Maturing an antibody against the active-site face of a NrdH-redoxin

The target is a NrdH-redoxin from Thermoplasmata, a small redox protein of the thioredoxin fold. The surface considered here poses a mixed chemical problem. Its active-site stretch offers a proline and a tryptophan, and a phenylalanine sits nearby, so part of it is greasy. Around these lie glycine-rich loops with little side chain to hold, exposed polar groups, and an arginine whose positive charge needs a suitable partner. A binder has to cover the greasy part without neglecting the rest.

The binder is an antibody Fv, a heavy and a light variable domain. Every structure and every ranking below came from computer models, not from experiments, so each statement about binding is a prediction. Residues are numbered sequentially along each chain as shown.

Target sequence: MLRTDEVLSAKPLGEDGFSTGSSKVVIYTSEGCPWCARTKQYLKSKGVSFKEINVSKNPAAIQDMIRVSGQTGTPVTVIKGQAVVGFDTARLDALLG

Starting antibody, heavy then light: VH: QVQLVESGAEVKKPGSSVKVSCKASGGSFSFSNISWVRQAPGRGLEWMGRFDSNFGAANYAQNFPGRVTITADKSTSTVYMELRSLTSDDTAVYYCARLGNPLGFDVWGQGTMVTVSS VL: AIRMTQSPSTLSASVGDRVTITCRASQTIENYLAWYQQKPGKAPKLLIYDASNLQSGVPSRFSGSGSGTEFTLTISSLQPDDFATYYCQQENYLSPSTFGQGTRLEIK

Backbone model:
């Protein structure tokens, strides 16, 4: 269960570092995760650019995902430093908007 | 190519339980979101519940209150559905199905017939 | 739980006919709806996902449309292989999934 008082800032993963990273969207995914695929599809349908971190291919990122979301499941979408756990279009829209 | 293979047909008495297995095989990925769907003879499809290994949670249909448990063994790529307190109304074919990419049940098991009779 | 209601329950049609099956949700499900075909003794087969996207390997005479609470499955020119029972299904991340009651498509 995600603790609401522990929403952490997202780490920008842009190639230029910190120049304009405040608008970056990061999604943590795992292999064979259908709701991860749907979340990416939803972000693409909204014209949102995002960086994908597949924790099955990059296990070191699991600790970062737990830090920002308070739990171990995927997907986790980080927008404006706030983690959205699972496929939650209402919360995604609120943070994109 | 992902395949779902279910355990064999079962004949059960009222009041007993049944546990059906669903083993995923094929490719490097086995399963992550498996639902159980049943179909009584001549009737429609009825969703029973799911297990999502990516999120580590199970969800159940409300019309089976306290009677269904879905568990998984990742080491054997097998999902189990246990239905307790059987009645003749539980006679049905029980399917497992994978939630695919991006969504929809794109792979189904062959179905397991469970017959409940005295 | 979200109730899915299909109409008609049974449909008789001839080869070459255009057929339309409808599915209504008791509340909005956006476009998170799938259609399945099932023949006797077989597992269901996915036809359409996300209301309108054709699954790989499904003939192009099948199409889906709709959003919100009203959805349709259309077969533009019915073939002998299409006589089957059809189901709609809503899928949701955190709440139970539900199927419509089915539409049996029979040869006239």
């Amino acid at each position: 269960m995600l603790r609401t008082d522990e929403v952490l800032s997202a780490k920008p993963l842009g190639e230029d570092g910190f120049s304009t990273g405040s608008s970056k969207v990061v999604i943590y995914t795992s292999e064979g995760c259908p709701w991860c695929a749907r979340t990416k599809q939803y972000l693409k349908s909204k014209g949102v650019s995002f960086k994908e971190i597949n924790v099955s291919k990059n296990p070191a990122a699991i600790q970062d995902m737990i830090r920002v979301s308070g739990q171990t499941g995927t997907p986790v979408t980080v927008i404006k430093g706030q983690a959205v756990v699972g496929f939650d279009t209402a919360r995604l829209d609120a943070l994109l908007g | 190519q992902v395949q779902l293979v279910e355990s064999g047909a079962e004949v059960k008495k009222p009041g007993s339980s049944v546990k059906v297995s669903c083993k995923a095989s094929g490719g490097s990925f086995s399963f992550s979101n498996i639902s159980w769907v049943r179909q009584a003879p001549g009737r429609g499809l009825e969703w029973m519940g799911r297990f999502d290994s990516n999120f580590g949670a199970a969800n159940y249909a409300q019309n089976f209150p306290g009677r269904v448990t879905i568990t998984a063994d990742k080491s054997t790529s097998t999902v189990y559905m246990e239905l307790r307190s059987l009645t003749s109304d539980d006679t049905a074919v029980y399917y497992c199905a994978r939630l695919g990419n991006p969504l929809g049940f794109d792979v189904w098991g062959q179905g397991t017939m469970v017959t409940v009779s005295s | 739980a979200i109730r899915m209601t299909q109409s008609p329950s049974t449909l008789s049609a001839s080869v070459g006919d255009r057929v339309t099956i409808t599915c209504r949700a008791s509340q909005t499900i956006e476009n998170y709806l799938a259609w399945y075909q099932q023949k006797p003794g077989k597992a269901p087969k996915l036809l359409i996902y996300d209301a309108s996207n054709l699954q790989s390997g499904v003939p192009s005479r099948f199409s889906g449309s709709g959003s919100g609470t009203e959805f349709t499955l259309t077969i533009s020119s019915l073939q002998p292989d299409d006589f089957a029972t059809y189901y709609c299904q809503q899928e949701n991340y955190l709440s139970p999934s539900t199927f419509g009651q089915g539409t049996r498509l029979e040869i006239k």

The site centers on the target's Ser30 to Cys33 loop, the helical residues Pro34, Trp35, Ala37 and Arg38, the Gln71 to Pro75 loop, and Val85 to Phe87. Each design below was made from the incumbent, the best design so far, and compared with it.

1. The first design carried one substitution, heavy F55M, in CDR-H2. The starting antibody had no reliable modelled placement on the target, so the contacts of the old Phe55 could not be stated. The new design ranked better in silico and became the incumbent. Heavy Met55 now rested on the target's Gly73 and Thr74. A flexible, nonpolar side chain plausibly suits this shallow loop, although without a trustworthy starting pose the comparison stays loose.

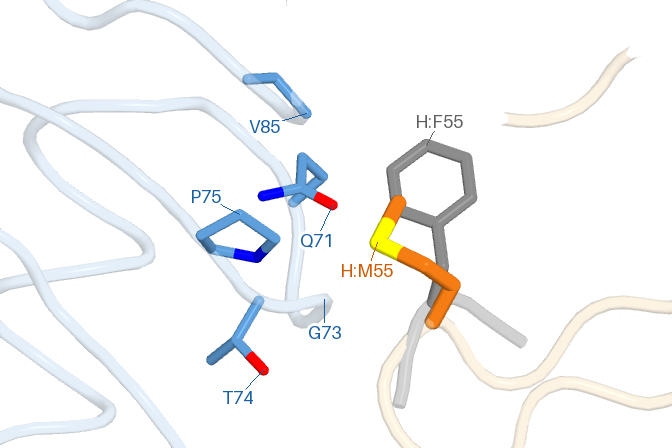
Heavy F55M with the target's Gln71, Gly73, Thr74, Pro75 and Val85; the old side chain is gray, the new one orange and the target blue. Only one of the repeated predictions is pictured each time, with dashes for its possible hydrogen bonds; a bond that most other predictions lack is treated as absent in the text.

2. Next came heavy P102D, in CDR-H3. Pro102 had made no lasting contact with the target. With Asp there, the design outperformed the incumbent in silico and replaced it. Heavy Asp102 only grazed the target's Arg38. Attraction between opposite charges may have contributed, but so slight a contact cannot account for the gain with any confidence.

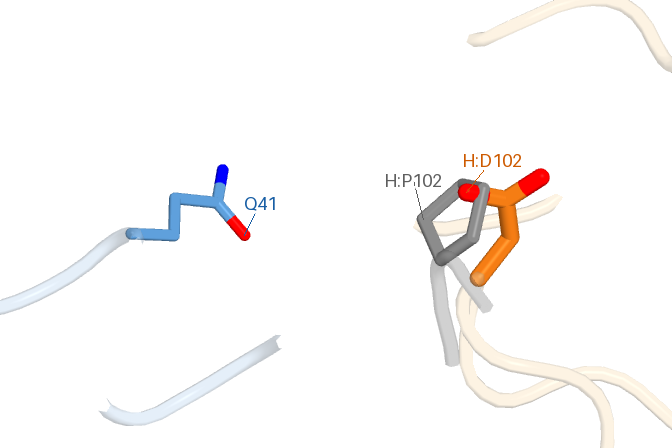
Heavy P102D with the target's Gln41.

3. Three substitutions arrived together: heavy G100S + heavy N101R in CDR-H3, and light N31E in CDR-L1. Heavy Gly100 had lightly touched the target's Pro34, heavy Asn101 had lain against Ala37, and light Asn31 had touched nothing steadily. This design ranked worse, and the incumbent stayed. The three new residues kept much the same contacts as the old ones, and the backbone of heavy Asp102 gained a hydrogen bond to Arg38. Elsewhere, however, heavy Met55 came away from Gly73 and Thr74, and heavy Leu103 from Pro34. One possible cause is the positive charge of Arg101, brought in near the target's own Arg38, but the trial does not separate the three changes.

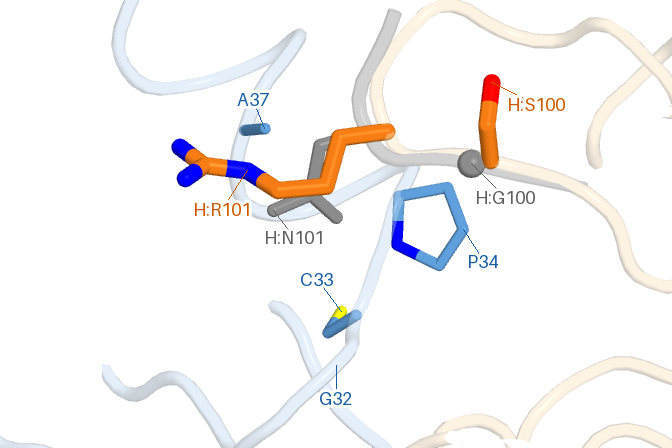
Heavy N101R and heavy G100S with the target's Gly32, Cys33, Pro34 and Ala37.

4. The following design combined heavy L99I, in CDR-H3, with light Y32L, in CDR-L1. Heavy Leu99 had sat on the target's Pro34, while light Tyr32 had covered Arg38 and Phe87. The pair was predicted to bind far more weakly, and the incumbent was kept. The model no longer placed the antibody reliably, so no new contacts can be described. Loss of the tyrosine's aromatic ring is a likely contributor, though the share of each substitution is unknown.

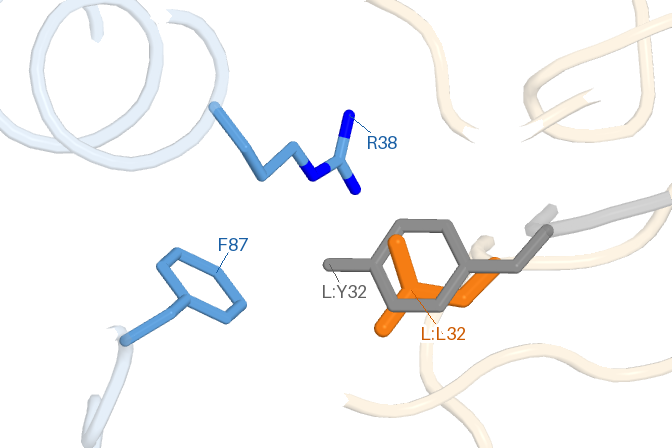
Light Y32L with the target's Arg38 and Phe87.

5. Heavy N54F, in CDR-H2, was then tried alone. Asn54 had been busy: its side chain hydrogen-bonded to the target's Ser30 and to the backbone of Glu31, it lay against Cys33, and its backbone shared a hydrogen bond with the backbone of Thr74. The substitution underperformed by a wide margin in silico, and the incumbent remained. Again the model gave no dependable placement. Phenylalanine cannot make the side-chain hydrogen bonds that asparagine made, which was probably a cost in this design.

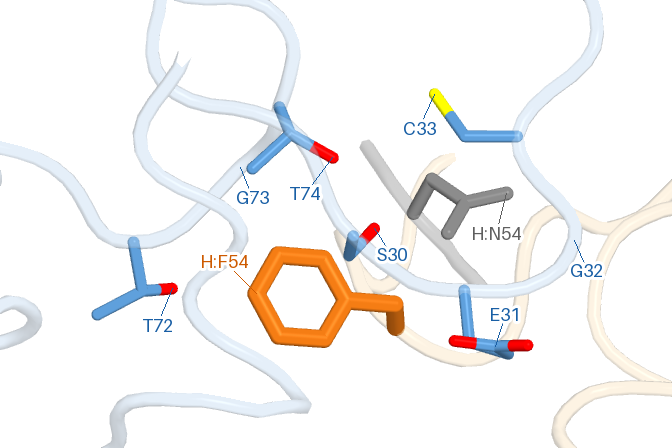
Heavy N54F, laid onto the earlier design's pose, with the target's Ser30, Glu31, Gly32, Cys33, Thr72, Gly73 and Thr74.

6. Four heavy-chain substitutions followed: S32G + N33I in CDR-H1, N54F in CDR-H2 and N101D in CDR-H3. Ser32 had hydrogen-bonded through its side chain to the backbone of the target's Gly32 and rested on that residue. Asn33 had lain on Pro34, Asn54 had the contacts just described, and Asn101 had touched Ala37. Together they ranked better, and this design became the incumbent. Heavy Gly32 made no steady contact, Ile33 stayed on Pro34, and Asp101 stayed on Ala37. Phe54 now spread over the target's Ser30, Gly32, Cys33 and Pro34 and kept the backbone hydrogen bond with Thr74, while heavy Leu103 lost Pro34. The wider nonpolar contact of Phe54 may have repaid the lost hydrogen bonds. Which of the accompanying changes made the phenylalanine acceptable is not resolved.

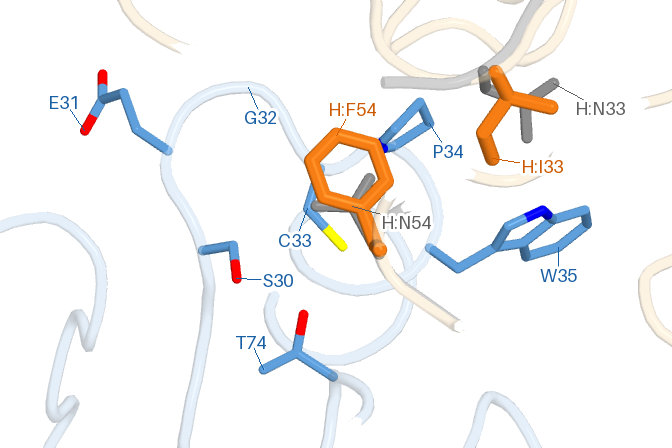
Heavy N54F and heavy N33I with the target's Ser30, Glu31, Gly32, Cys33, Pro34, Trp35 and Thr74.

7. Another group paired heavy F29S + F31Y, in CDR-H1, with light L94N, in CDR-L3. Heavy Phe29 had rested on the target's Glu31 and Ser56; heavy Phe31 and light Leu94 had no steady partner. The design outperformed the incumbent in silico and took its place. None of the three new residues held a steady contact, and that of Phe29 was gone, so the contacts do not explain the improvement.

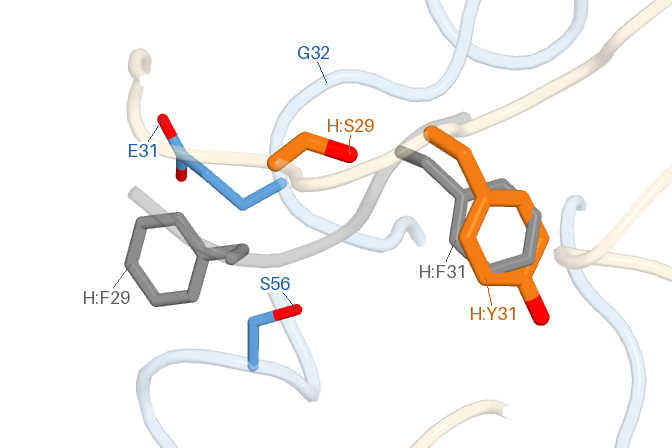
Heavy F29S and heavy F31Y with the target's Glu31, Gly32 and Ser56.

8. A single substitution, heavy I33F, changed the CDR-H1 residue that lay on the target's Pro34. It was predicted to bind far more weakly, and the incumbent held. Phe33 actually reached both Pro34 and Trp35, and heavy Leu99 also settled on Pro34. More contact did not mean a better rank. The ring may simply be too bulky for this spot, but the contacts themselves do not show it.

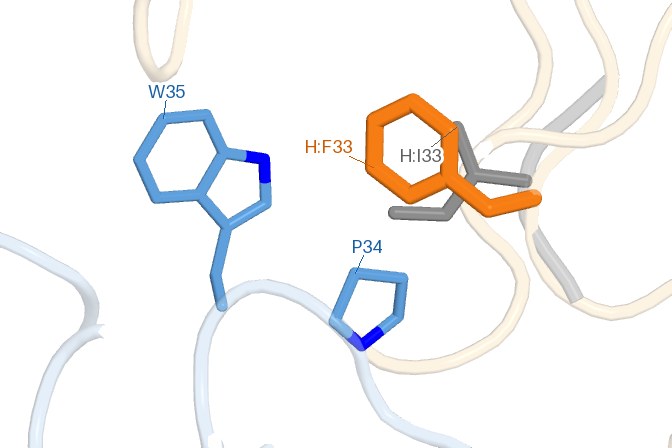
Heavy I33F with the target's Pro34 and Trp35.

9. Heavy F105L, in CDR-H3, was joined to light Y32L. Heavy Phe105 had no steady contact with the target, whereas light Tyr32 lay on Phe87. This design ranked far worse, leaving the incumbent in place. Heavy Leu105 was as uninvolved as its predecessor, and light Leu32 only brushed Arg38. The missing aromatic contact with Phe87 is the more visible loss, but an indirect effect of F105L cannot be excluded.

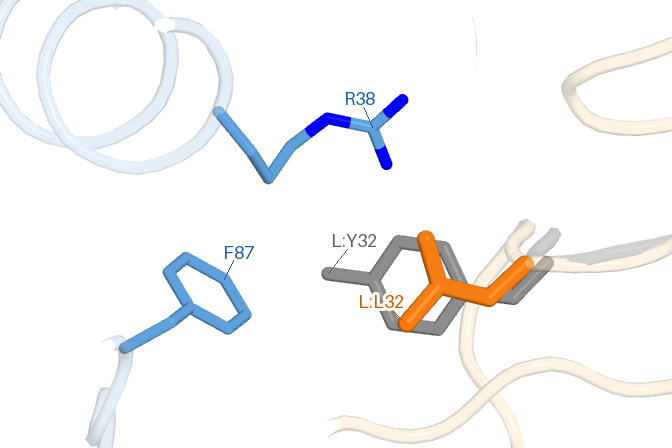
Light Y32L with the target's Arg38 and Phe87.

10. Two small substitutions came next: heavy A58T, at the edge of CDR-H2, and light S95T, in CDR-L3. Neither old residue had a steady contact with the target. The pair ranked better and was carried forward as the incumbent. Neither threonine gained a steady contact either, so the reason is not visible at the interface.

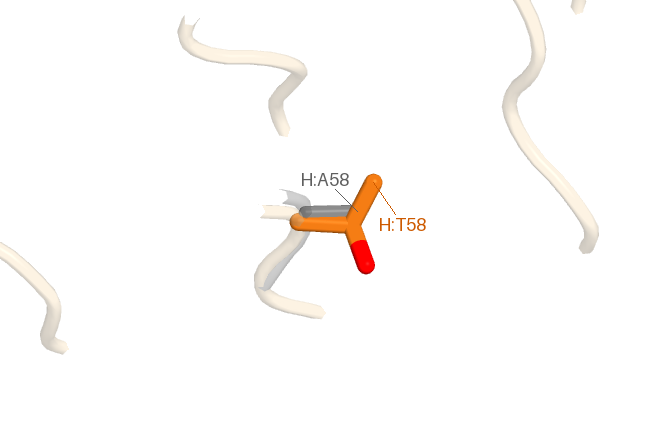
Heavy A58T, with no target residue close enough to be drawn.

11. Heavy F54V, in CDR-H2, was combined with light N92I, in CDR-L3. Phe54 covered the target's Ser30, Gly32, Cys33 and Pro34 and held the backbone hydrogen bond with Thr74; light Asn92 lightly touched Trp35 and Phe87. In silico the design underperformed badly, and the incumbent stood. Val54 reached only Cys33 and Thr74, without the backbone hydrogen bond, and light Ile92 touched only Trp35, again lightly. Valine is probably too small to cover what phenylalanine covered, though N92I may also have mattered.

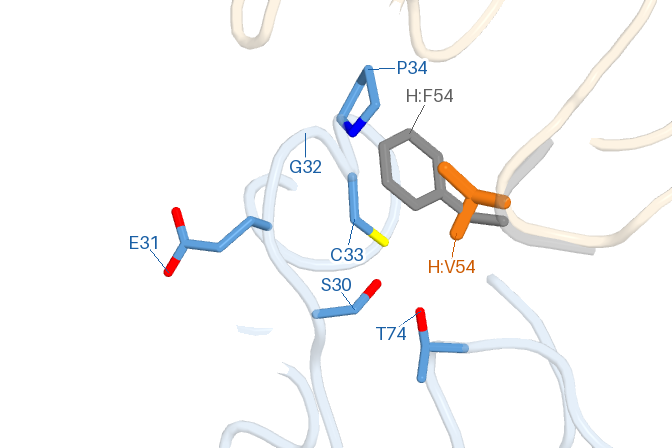
Heavy F54V with the target's Ser30, Glu31, Gly32, Cys33, Pro34 and Thr74.

12. Heavy I33L + G100S altered CDR-H1 and CDR-H3 together. Ile33 lay on the target's Pro34, which Gly100 touched lightly. The design ranked worse than the incumbent, which was retained. Leu33 spanned Pro34 and Trp35, and Ser100 kept the light touch on Pro34. Heavy Met55 gained Gly86, heavy Asp101 gained Gly32, and the backbone of light Glu91 gained a hydrogen bond to Arg38, while heavy Leu103 left Trp35. With more gained than lost, the contacts do not account for the poorer rank.

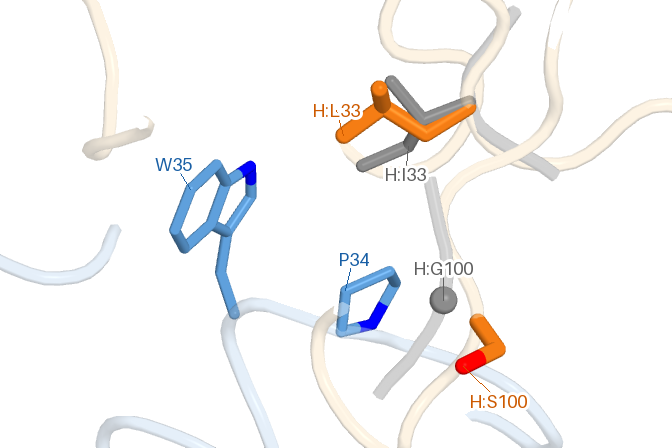
Heavy I33L and heavy G100S with the target's Pro34 and Trp35.

13. A broader set joined heavy M55E, in CDR-H2, to light Y32N + D50E + Y93A, one in each light-chain loop. Heavy Met55 had rested on the target's Gly73, Thr74 and Val85. Light Tyr32 covered Arg38 and Phe87, light Asp50 formed a salt bridge with Arg38, and light Tyr93 lay on Trp35, Gly86 and Phe87. The design was predicted to bind far more weakly, so the incumbent was unchanged. No reliable placement remained. Removing two aromatic side chains at once probably stripped away much of the nonpolar cover, but the four effects cannot be told apart.

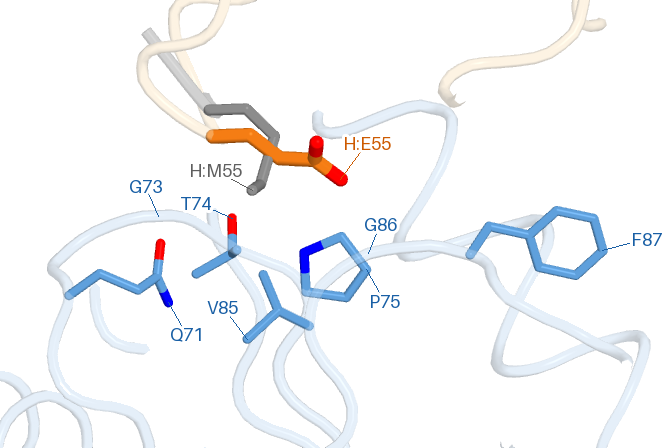
Heavy M55E with the target's Gln71, Gly73, Thr74, Pro75, Val85, Gly86 and Phe87.

14. Three heavy-chain substitutions, F54N + M55R + D101R, then changed CDR-H2 and CDR-H3. Phe54 and Met55 had the contacts already described, and Asp101 lightly touched the target's Gly32, Cys33 and Pro34. This design ranked worse, and the incumbent was kept. Asn54 restored the side-chain hydrogen bonds to Ser30 and the backbone of Glu31, with Cys33 and the Thr74 backbone bond also held, and the side chain of heavy Ser30 gained a hydrogen bond to the Glu31 backbone. Yet Arg55 only skimmed Gly73 and Thr74, and Arg101 lightly touched Pro34, Ala37 and Arg38. Like charges at Arg101 and the target's Arg38 may have counted against it, though no single change was isolated.

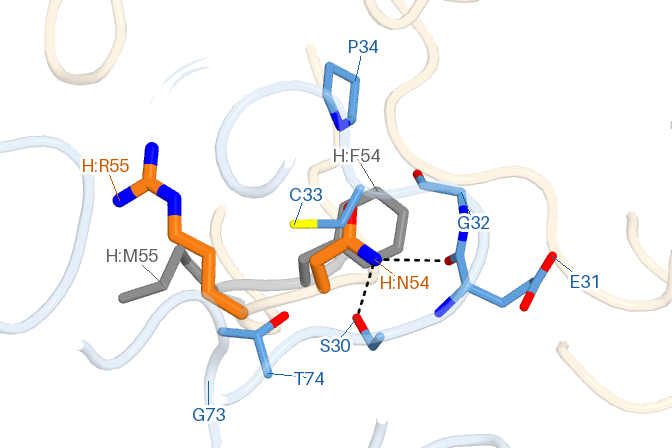
Heavy F54N and heavy M55R with the target's Ser30, Glu31, Gly32, Cys33, Pro34, Gly73 and Thr74.

15. Heavy A57T, in CDR-H2, was paired with heavy D102P, in CDR-H3. Ala57 had no steady contact, and Asp102 only grazed the target's Arg38. The pair ranked better in silico and became the incumbent. Neither Thr57 nor Pro102 touched the target steadily, so the contacts offer no explanation. The result does show that the slight contact of Asp102 with Arg38 was dispensable here.

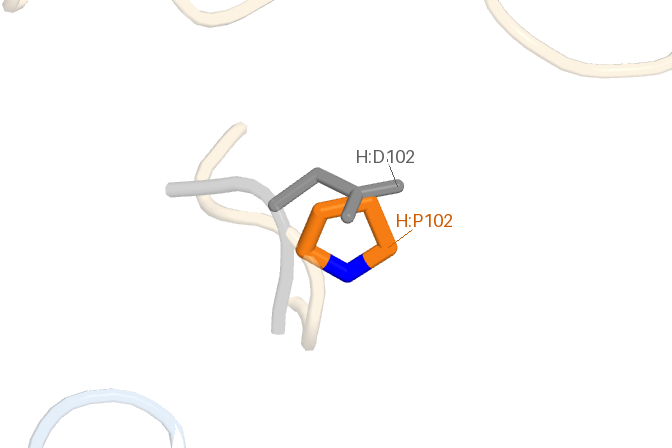
Heavy D102P, with no target residue close enough to be drawn.

The design from this last trial was the best overall, and it ranked far better than the starting antibody.

Best design, heavy then light: VH: QVQLVESGAEVKKPGSSVKVSCKASGGSSSYGIISWVRQAPGRGLEWMGRFDSFMGTTNYAQNFPGRVTITADKSTSTVYMELRSLTSDDTAVYYCARLGDPLGFDVWGQGTMVTVSS VL: AIRMTQSPSTLSASVGDRVTITCRASQTIENYLAWYQQKPGKAPKLLIYDASNLQSGVPSRFSGSGSGTEFTLTISSLQPDDFATYYCQQENYNTPSTFGQGTRLEIK

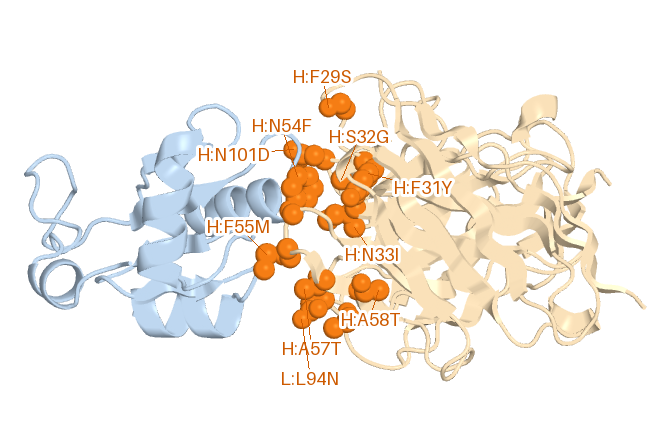
The whole complex, with the target pale blue, the binder pale orange, and the side chains that differ from the start shown as orange spheres.

What this target wants from a binder, as far as the predictions go, is a mostly nonpolar, partly aromatic surface with a negative charge placed for Arg38.

In CDR-H2, the models favor Phe at heavy 54 to cover the Ser30 to Pro34 stretch, but only with suitable partners: alone in an early design it fared far worse. Val there did poorly in company with another change. At heavy 55, Met suits the Gly73 and Thr74 loop, and the designs with Glu or Arg there ranked lower, always alongside other substitutions.

In CDR-H1, heavy 33 favors Ile against Pro34. Phe alone was much worse, and Leu was worse when joined to G100S. In CDR-H3, heavy Leu99 and Leu103 supply nonpolar contact around Pro34 and Trp35. Asp at heavy 101 looks safer than Arg, which appeared in two lower-ranked designs, and Gly100 is best left alone for the same guarded reason. Heavy 102 gave no consistent rule.

On the light chain, the predictions favor keeping Tyr32 over Arg38 and Phe87, since every design that lost it fell far behind, though never by that change alone. Tyr93 covers Trp35, Gly86 and Phe87, and Asp50 pairs its negative charge with Arg38; both were altered only within one larger group, so their individual worth is inferred from contacts.

The things to avoid are added positive charge near Arg38, loss of aromatic cover over Phe87, and the assumption that more contacts mean a better design. Several gains came from residues that touch nothing on the target, and the models leave those unexplained.